# Mutating a minibinder against the Bacillus exosporium leader peptide

The target is the exosporium leader peptide from Bacillus.

Target sequence: MNNCKNNGLSAVPCPVPQTSVTPILQGPPGPPGPPGPGAIESAFRANKTTVQPITAITVETVIFEDELFDFNNEYDGSTTFVPKQEGVYQINSNIVFAPNTGDSYFVRFNMVINGVVVATDLSSNNIATTSFTLATIYGLNPGDNVNIQIFSSVGGTAAFLTGQESSSFSAARFPFTSPIP

Starting binder sequence: DELQEIKDLFREVYQELRSEISEKQYKKMKKFFEENGLFELALEASKNWPEEEKRRLLRSMMRNYVKVRGN

Co-folded model of the target and the binder:
């Protein structure tokens, strides 16, 4: 009986059981059409939903726990996006960092691919809670490990915004068919 | 050079903190900073700062290192 509306990530249909030809009672929306030949939909978004302690003077990987969608099963549910297709990707992330101290501090908020920093938001001379954002377009190969790392000169927490302003990690593949140069 | 300046300030700040940081801890911390590029990061984060602010940053980094990795 219970067909729950699908926010793109749930497979639960919400039917009213039908014993006759009555239409209408709430099957889920029909699926999107299949991807075109040689292209599979590739996108994910995960929100941060827990405050994460950050140890001073330590590189730490940021955890984004609440997977909203993952069309090609490429996000591990914790930290890491692993594309299954070569392509050009839009990759975004944001967090809030709250220091445990009133001292000035710096944070380096990094996008990391296979252990190599490829994009950075460095903010120095901070005193209070500060936000960090990364957005880049980047060529990825199948099996690349993409994650978000933070280094802070002081201890604190990786925190989050909620609702529509949620702190997140996301990526989507462009529909280009040209080889990456 | 600027990287050597940061390393020199690091040593000077250690001298100020000898009651808090043992020589054994200092040697471990210095090695950790060298191996993890933390002198370069400190330089980048404090670019164009007055020397006293660079010292303050380094002092904070050293105290937090010891707090986290002590011994």
């Amino acid at each position: 009986m219970n067909n729950c509306k699908n926010n793109g990530l749930s497979a639960v249909p919400c039917p009213v059981p039908q014993t006759s030809v009555t239409p209408i009672l709430q099957g889920p929306p029909g699926p999107p059409g299949p991807p075109g030949p040689g292209a599979i939909e590739s996108a994910f978004r995960a929100n941060k939903t827990t405050v994460q302690p950050i140890t001073a003077i330590t590189v730490e990987t940021v955890i984004f726990e609440d997977e909203l969608f993952d069309f090609n099963n490429e996000y591990d549910g914790s930290t890491t996006f692993v594309p299954k297709q070569e392509g050009v990707y839009q990759i975004n992330s944001n967090i809030v960092f709250a220091p445990n101290t009133g001292d000035s501090y710096f944070v380096r908020f990094n996008m990391v691919i296979n252990g190599v920093v490829v994009a950075t938001d460095l903010s120095s001379n901070n005193i209070a809670t500060t936000s960090f954002t990364l957005a880049t377009i980047y060529g990825l190969n199948p099996g690349d490990n993409v994650n978000i790392q933070i280094f802070s000169s002081v201890g604190g927490t990786a925190a989050f915004l909620t609702g529509q302003e949620s702190s997140s990690f996301s990526a989507a593949r462009f529909p280009f068919t040209s080889p990456i140069p | 050079d600027e990287l050597q300046e940061i390393k020199d300030l690091f040593r000077e700040v250690y001298q100020e903190l000898r009651s808090e940081i043992s020589e054994k801890q200092y040697k471990k911390m210095k090695k950790f900073f060298e191996e993890n590029g933390l002198f370069e990061l400190a330089l980048e984060a404090s670019k164009n700062w007055p020397e006293e602010e660079k010292r303050r940053l380094l002092r904070s980094m050293m105290r937090n290192y010891v707090k986290v990795r002590g011994n």

All structures and outcomes here are computed predictions; none comes from measurement.

## Y65Q

Q: Tyr65, in helix 4 of the starting binder, packs against target Ile57. What does glutamine do here?

A: Predicted binding is greatly reduced, and the variant cannot be placed on the target with confidence. A flexible, polar amide probably covers nonpolar Ile57 less well than an aromatic ring.

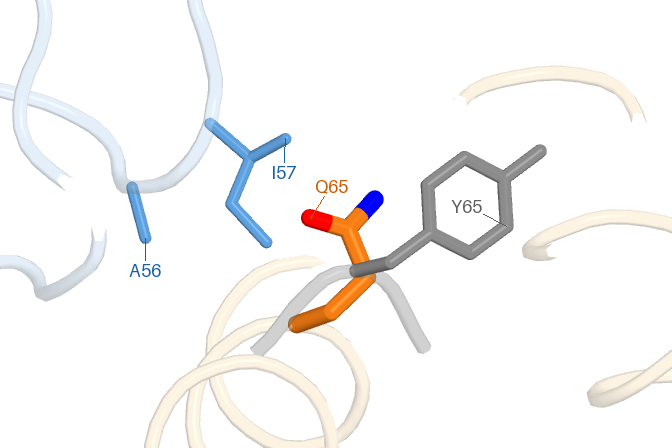
Y65Q beside Ala56 and Ile57, with the old side chain gray, the new one orange and these target residues blue. Only one of the repeated predictions is pictured each time, with dashes for its possible hydrogen bonds; a bond that most other predictions lack is treated as absent in the text.

## R69I

Q: Binder Arg69, in helix 4, hydrogen-bonds to target Thr58 and the backbone of Ile57. How does isoleucine compare?

A: It ranks worse, with no reliable binding pose. Isoleucine's side chain cannot form hydrogen bonds, which likely explains the loss.

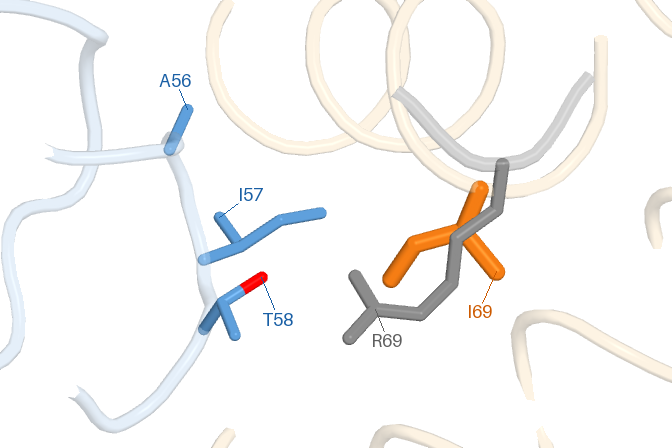
R69I with target Ala56, Ile57 and Thr58.

## L57Y

Q: Leu57, in binder helix 4, rests against target Phe106. What happens when it becomes tyrosine?

A: The mutation is predicted to be strongly deleterious, and the binder's placement becomes uncertain. Aromatic rings can pack well together, but tyrosine may be too bulky or polar for the space leucine fills.

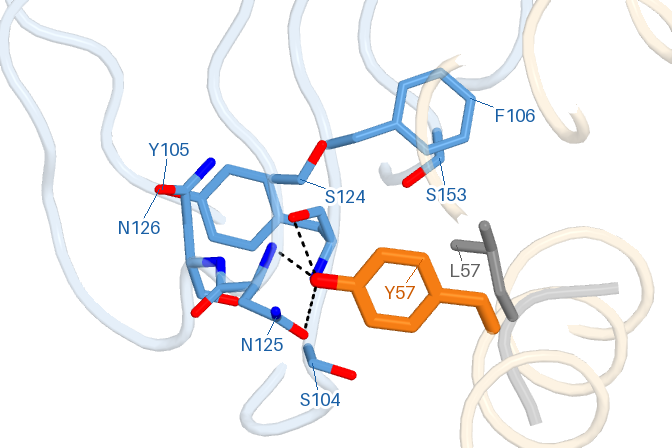
L57Y among target residues including Phe106, Ser124 and Asn125.

## A45E and M61F

Q: Binder Ala45, in helix 3, touches target Phe106 and makes a backbone hydrogen bond to Ser124. Binder Met61, in helix 4, contacts target Ile57 and Phe106. How do glutamate at 45 and phenylalanine at 61 fare together?

A: The variant is predicted to bind worse, and no dependable complex emerges. Either larger side chain could crowd Phe106, but their effects cannot be separated.

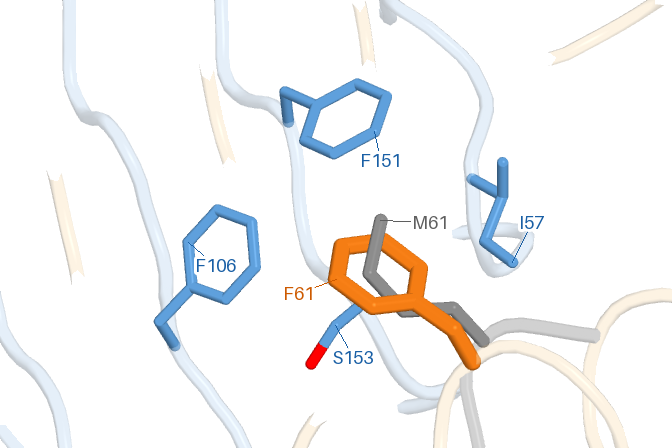
M61F with target Ile57, Phe106, Phe151 and Ser153.

## A45F

Q: What if binder Ala45 alone, next to target Phe106 and Ser124, becomes phenylalanine?

A: Predicted binding is reduced, and the pose is uncertain. The backbone hydrogen bond suggests that the chains approach closely here, leaving little room for a ring. The starting design remains the running best.

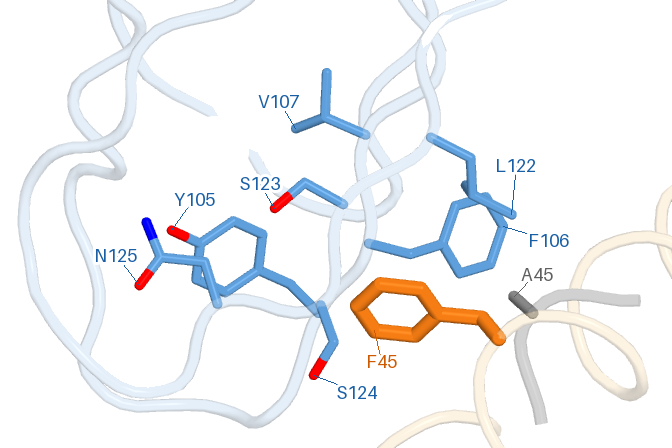
A45F with target residues including Phe106, Leu122 and Ser124.

## L38I

Q: Leu38, in binder helix 3, lies against target Phe151. What is the effect of its isomer, isoleucine?

A: Predicted binding is improved, and L38I is carried forward. Ile38 meets the same Phe151, so the contacts alone do not explain the gain. Branching nearer the backbone may give a snugger fit against the ring.

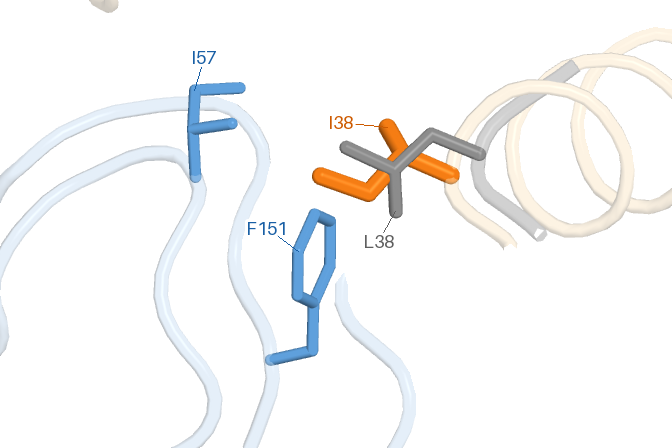
L38I with target Ile57 and Phe151.

## Y65I and R69L

Q: Binder Tyr65 covers target Ile57, while binder Arg69 hydrogen-bonds to that residue's backbone and to Thr58. What follows when they become isoleucine and leucine?

A: The variant ranks far worse than the running best and has no trustworthy pose. Both the ring and the side-chain hydrogen bonding are removed, suggesting that hydrophobicity alone does not satisfy this target loop. Each mutation's share is unknown.

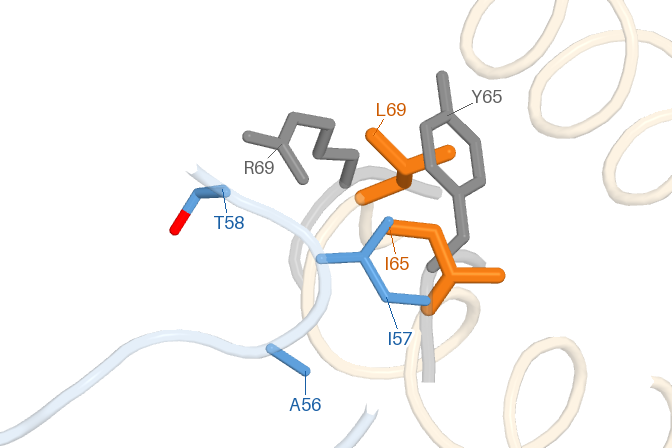
Y65I and R69L with target Ala56, Ile57 and Thr58.

## W49Y and R69H

Q: Trp49, in a binder loop, touches target Ser124 and Asn125, and binder Arg69 hydrogen-bonds to target Ile57 and Thr58. How does the design respond to tyrosine at 49 with histidine at 69?

A: It is predicted to bind better, and both mutations join L38I in the running best. Tyr49 gives up Ser124 but still packs against Asn125 and adds a hydrogen bond to its backbone. His69 preserves arginine's hydrogen bonds. The added bond is a plausible cause, though this variant alone cannot assign credit.

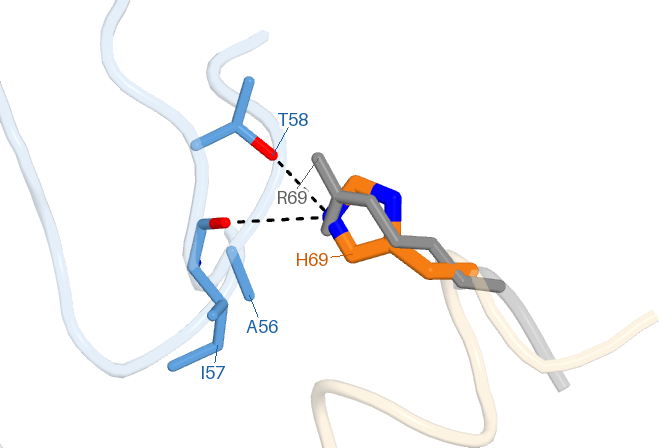
R69H with target Ala56, Ile57 and Thr58.

## E44G

Q: In the running best, Glu44 of helix 3 contacts target Leu122 and Arg108, forming a salt bridge with the latter. What does glycine do?

A: E44G is predicted to be deleterious. Gly44 only grazes Leu122, and the salt bridge is gone. Lost charge pairing and packing probably account for this, and glycine may also loosen the helix.

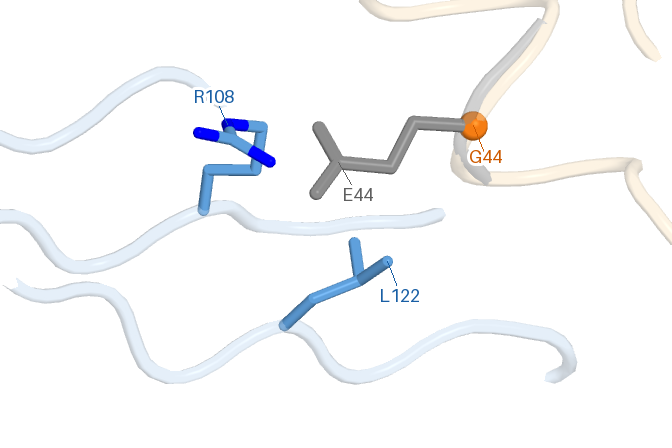
E44G with target Arg108 and Leu122.

## L57F and Y65N

Q: In binder helix 4, Leu57 meets target Phe106 and Tyr65 meets target Ile57. How do phenylalanine at 57 and asparagine at 65 compare?

A: Predicted binding is sharply reduced, leaving no convincing arrangement of the complex. Crowding at 57, poorer nonpolar cover at 65, or both could be responsible, in line with L57Y and Y65Q.

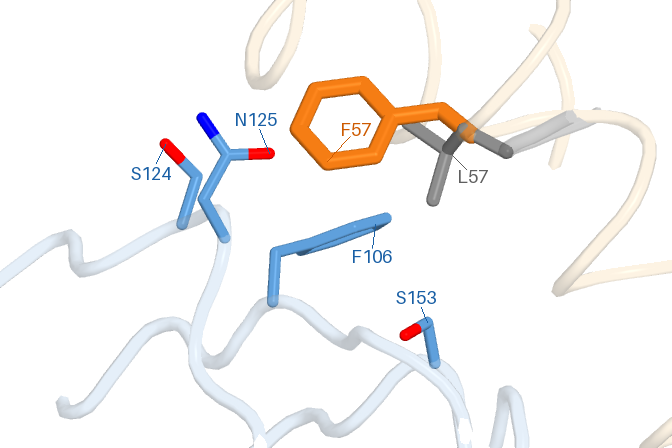
L57F with target Phe106, Ser124, Asn125 and Ser153.

## F33L

Q: Phe33, in helix 2 of the running best, presses against target Ile57. What happens with leucine?

A: This variant ranks far worse. Leu33 hardly reaches Ile57, and a new contact between binder Ala45 and target Leu122 does not compensate. Since leucine is also hydrophobic, the ring's reach and broad face appear to be what matter.

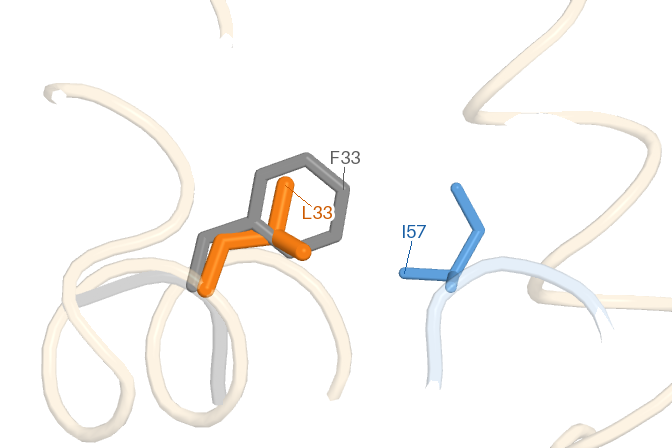
F33L beside target Ile57.

## H69R

Q: Binder His69 hydrogen-bonds to target Thr58 and the Ile57 backbone. What does restoring arginine do, with Tyr49 still in place?

A: Predicted binding is essentially unchanged, and the running best keeps His69. Arg69 makes the same hydrogen bonds, so either residue seems to serve. This variant also separates the earlier pair, pointing to W49Y as the source of that gain.

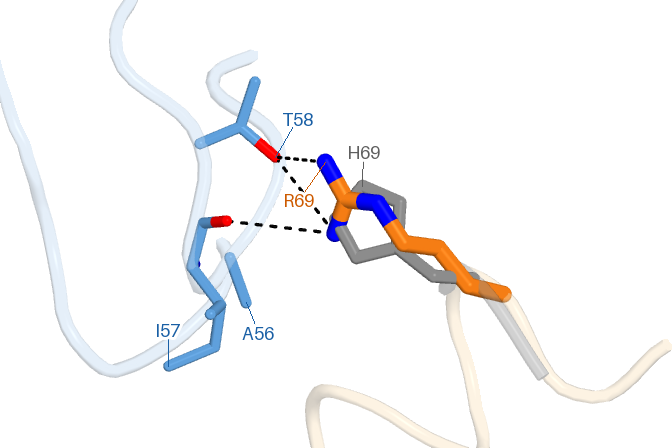
H69R with target Ala56, Ile57 and Thr58.

## L41M

Q: Leu41, in binder helix 3, sits against target Phe106, Arg108 and Phe151. How does methionine fare?

A: L41M is predicted to be beneficial and enters the running best. Met41 has the same partners, so no new contact accounts for the result. Its longer, unbranched chain may adapt better to the aromatic rings and the nonpolar stem of Arg108.

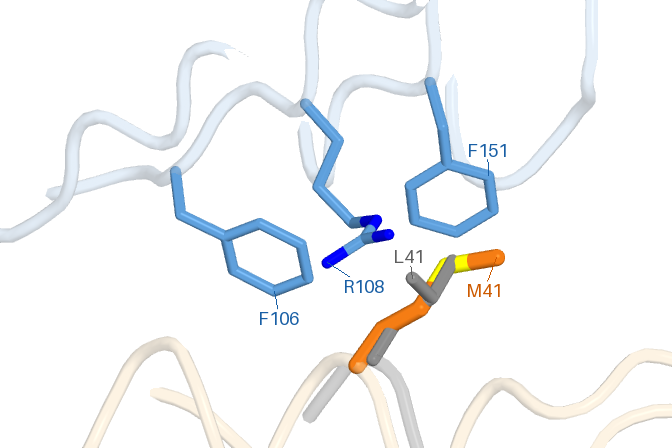
L41M with target Phe106, Arg108 and Phe151.

## F33L and Y49S

Q: Binder Phe33 contacts target Ile57, while binder Tyr49 leans on target Asn125 and hydrogen-bonds to its backbone. What is the effect of leucine at 33 with serine at 49?

A: The variant is predicted to bind far worse. Leu33 makes only faint contact with Ile57, and Ser49 just brushes Asn125, without the hydrogen bond. Serine's hydroxyl probably cannot reach as far as tyrosine's. However, F33L alone already causes a large drop, so the cost of Y49S is unclear.

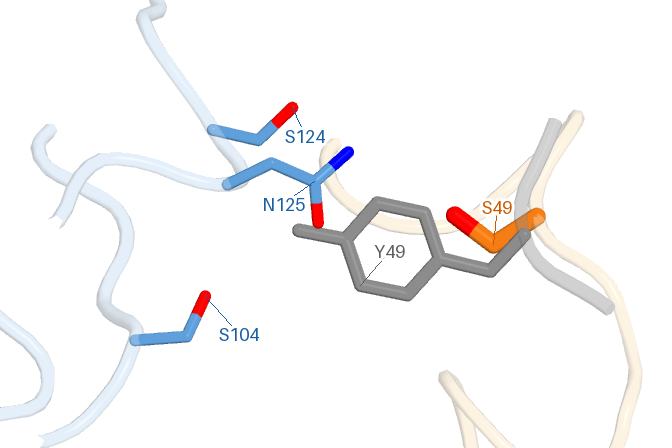
Y49S with target Ser104, Ser124 and Asn125.

## N64Q

Q: Asn64, in binder helix 4, touches target Ala56 and hydrogen-bonds to the backbone of Ser153. What happens with glutamine, one methylene longer?

A: The variant ranks better and becomes the running best. Gln64 keeps Ala56 and trades the hydrogen bond for packing against target Val154. Nearby, binder Ser60 gains contact with target Asp103. The added packing seems to outweigh the lost bond.

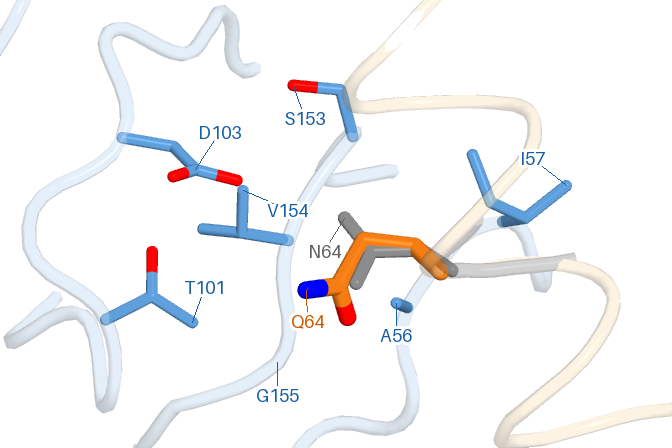
N64Q with target residues including Ala56, Asp103, Ser153 and Val154.

## L57R

Q: Binder Leu57 still lies against target Phe106. How does arginine compare?

A: Predicted binding is greatly reduced, and the binder has no reliable placement. A long, charged side chain is probably hard to accommodate at this nonpolar contact. Together with the tyrosine and phenylalanine variants, this suggests a need for something compact and aliphatic.

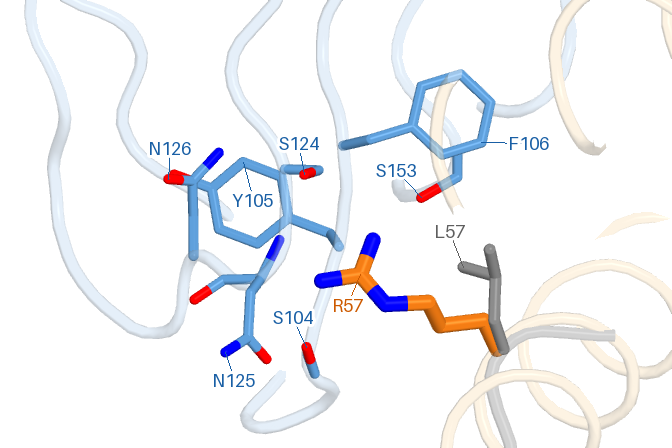
L57R laid onto the earlier design's pose, with target residues including Phe106, Ser124 and Asn125.

## A42I

Q: Ala42, in binder helix 3, makes only marginal contact with target Phe106. What does isoleucine do here?

A: A42I is predicted to be about neutral and is not kept. Ile42 still only skims Phe106, so the extra bulk apparently adds little to the interface.

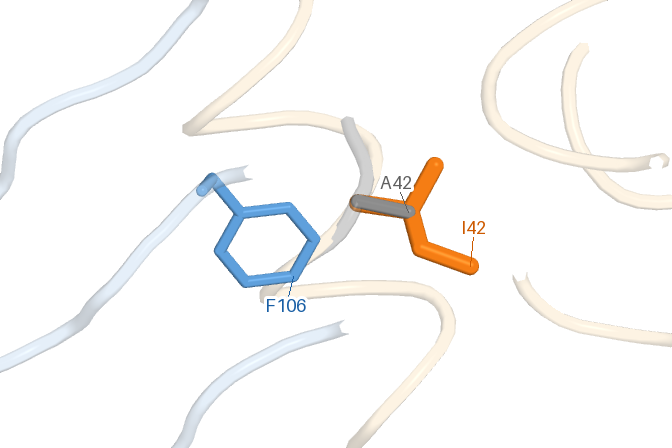
A42I beside target Phe106.

## L38I, L41M, W49Y, N64Q and R69H together

The best design overall carries these five mutations. It ranks far better than the starting design, and its interface is predicted with confidence.

Final binder sequence: DELQEIKDLFREVYQELRSEISEKQYKKMKKFFEENGIFEMALEASKNYPEEEKRRLLRSMMRQYVKVHGN

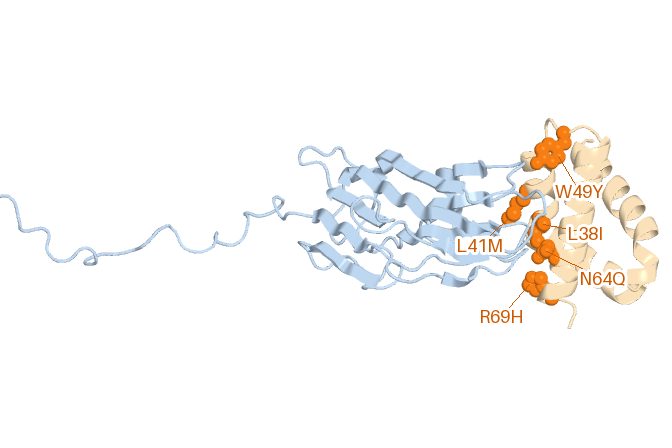
The whole final complex, with the target pale blue, the binder pale orange and side chains that differ from the start as orange spheres.

## What the predictions favor

The predictions favor closely fitted hydrophobic side chains around target Phe106, Phe151 and Ile57. On the binder, Ile38 and Met41 cover Phe151, while Met41, Ala45, Leu57 and Met61 surround Phe106. Aromatic rings are preferred at binder positions 33 and 65, although Tyr65 is not among the final contacts and its role there may be indirect.

Polar groups complete the modelled interface. Binder Glu44 pairs with target Arg108, Tyr49 reaches the target backbone at Asn125, and Ser60 hydrogen-bonds to target Asp103. Histidine or arginine at binder position 69 bonds to target Ile57 and Thr58, and glutamine at 64 packs against target Ala56 and Val154.

In the binder, the predictions argue against bulk at 45, large or charged replacements for Leu57, removing the rings at 33 or 65, glycine at 44, and purely nonpolar side chains at 69. They favor conservative changes that adjust shape or reach while keeping each side chain's basic chemistry.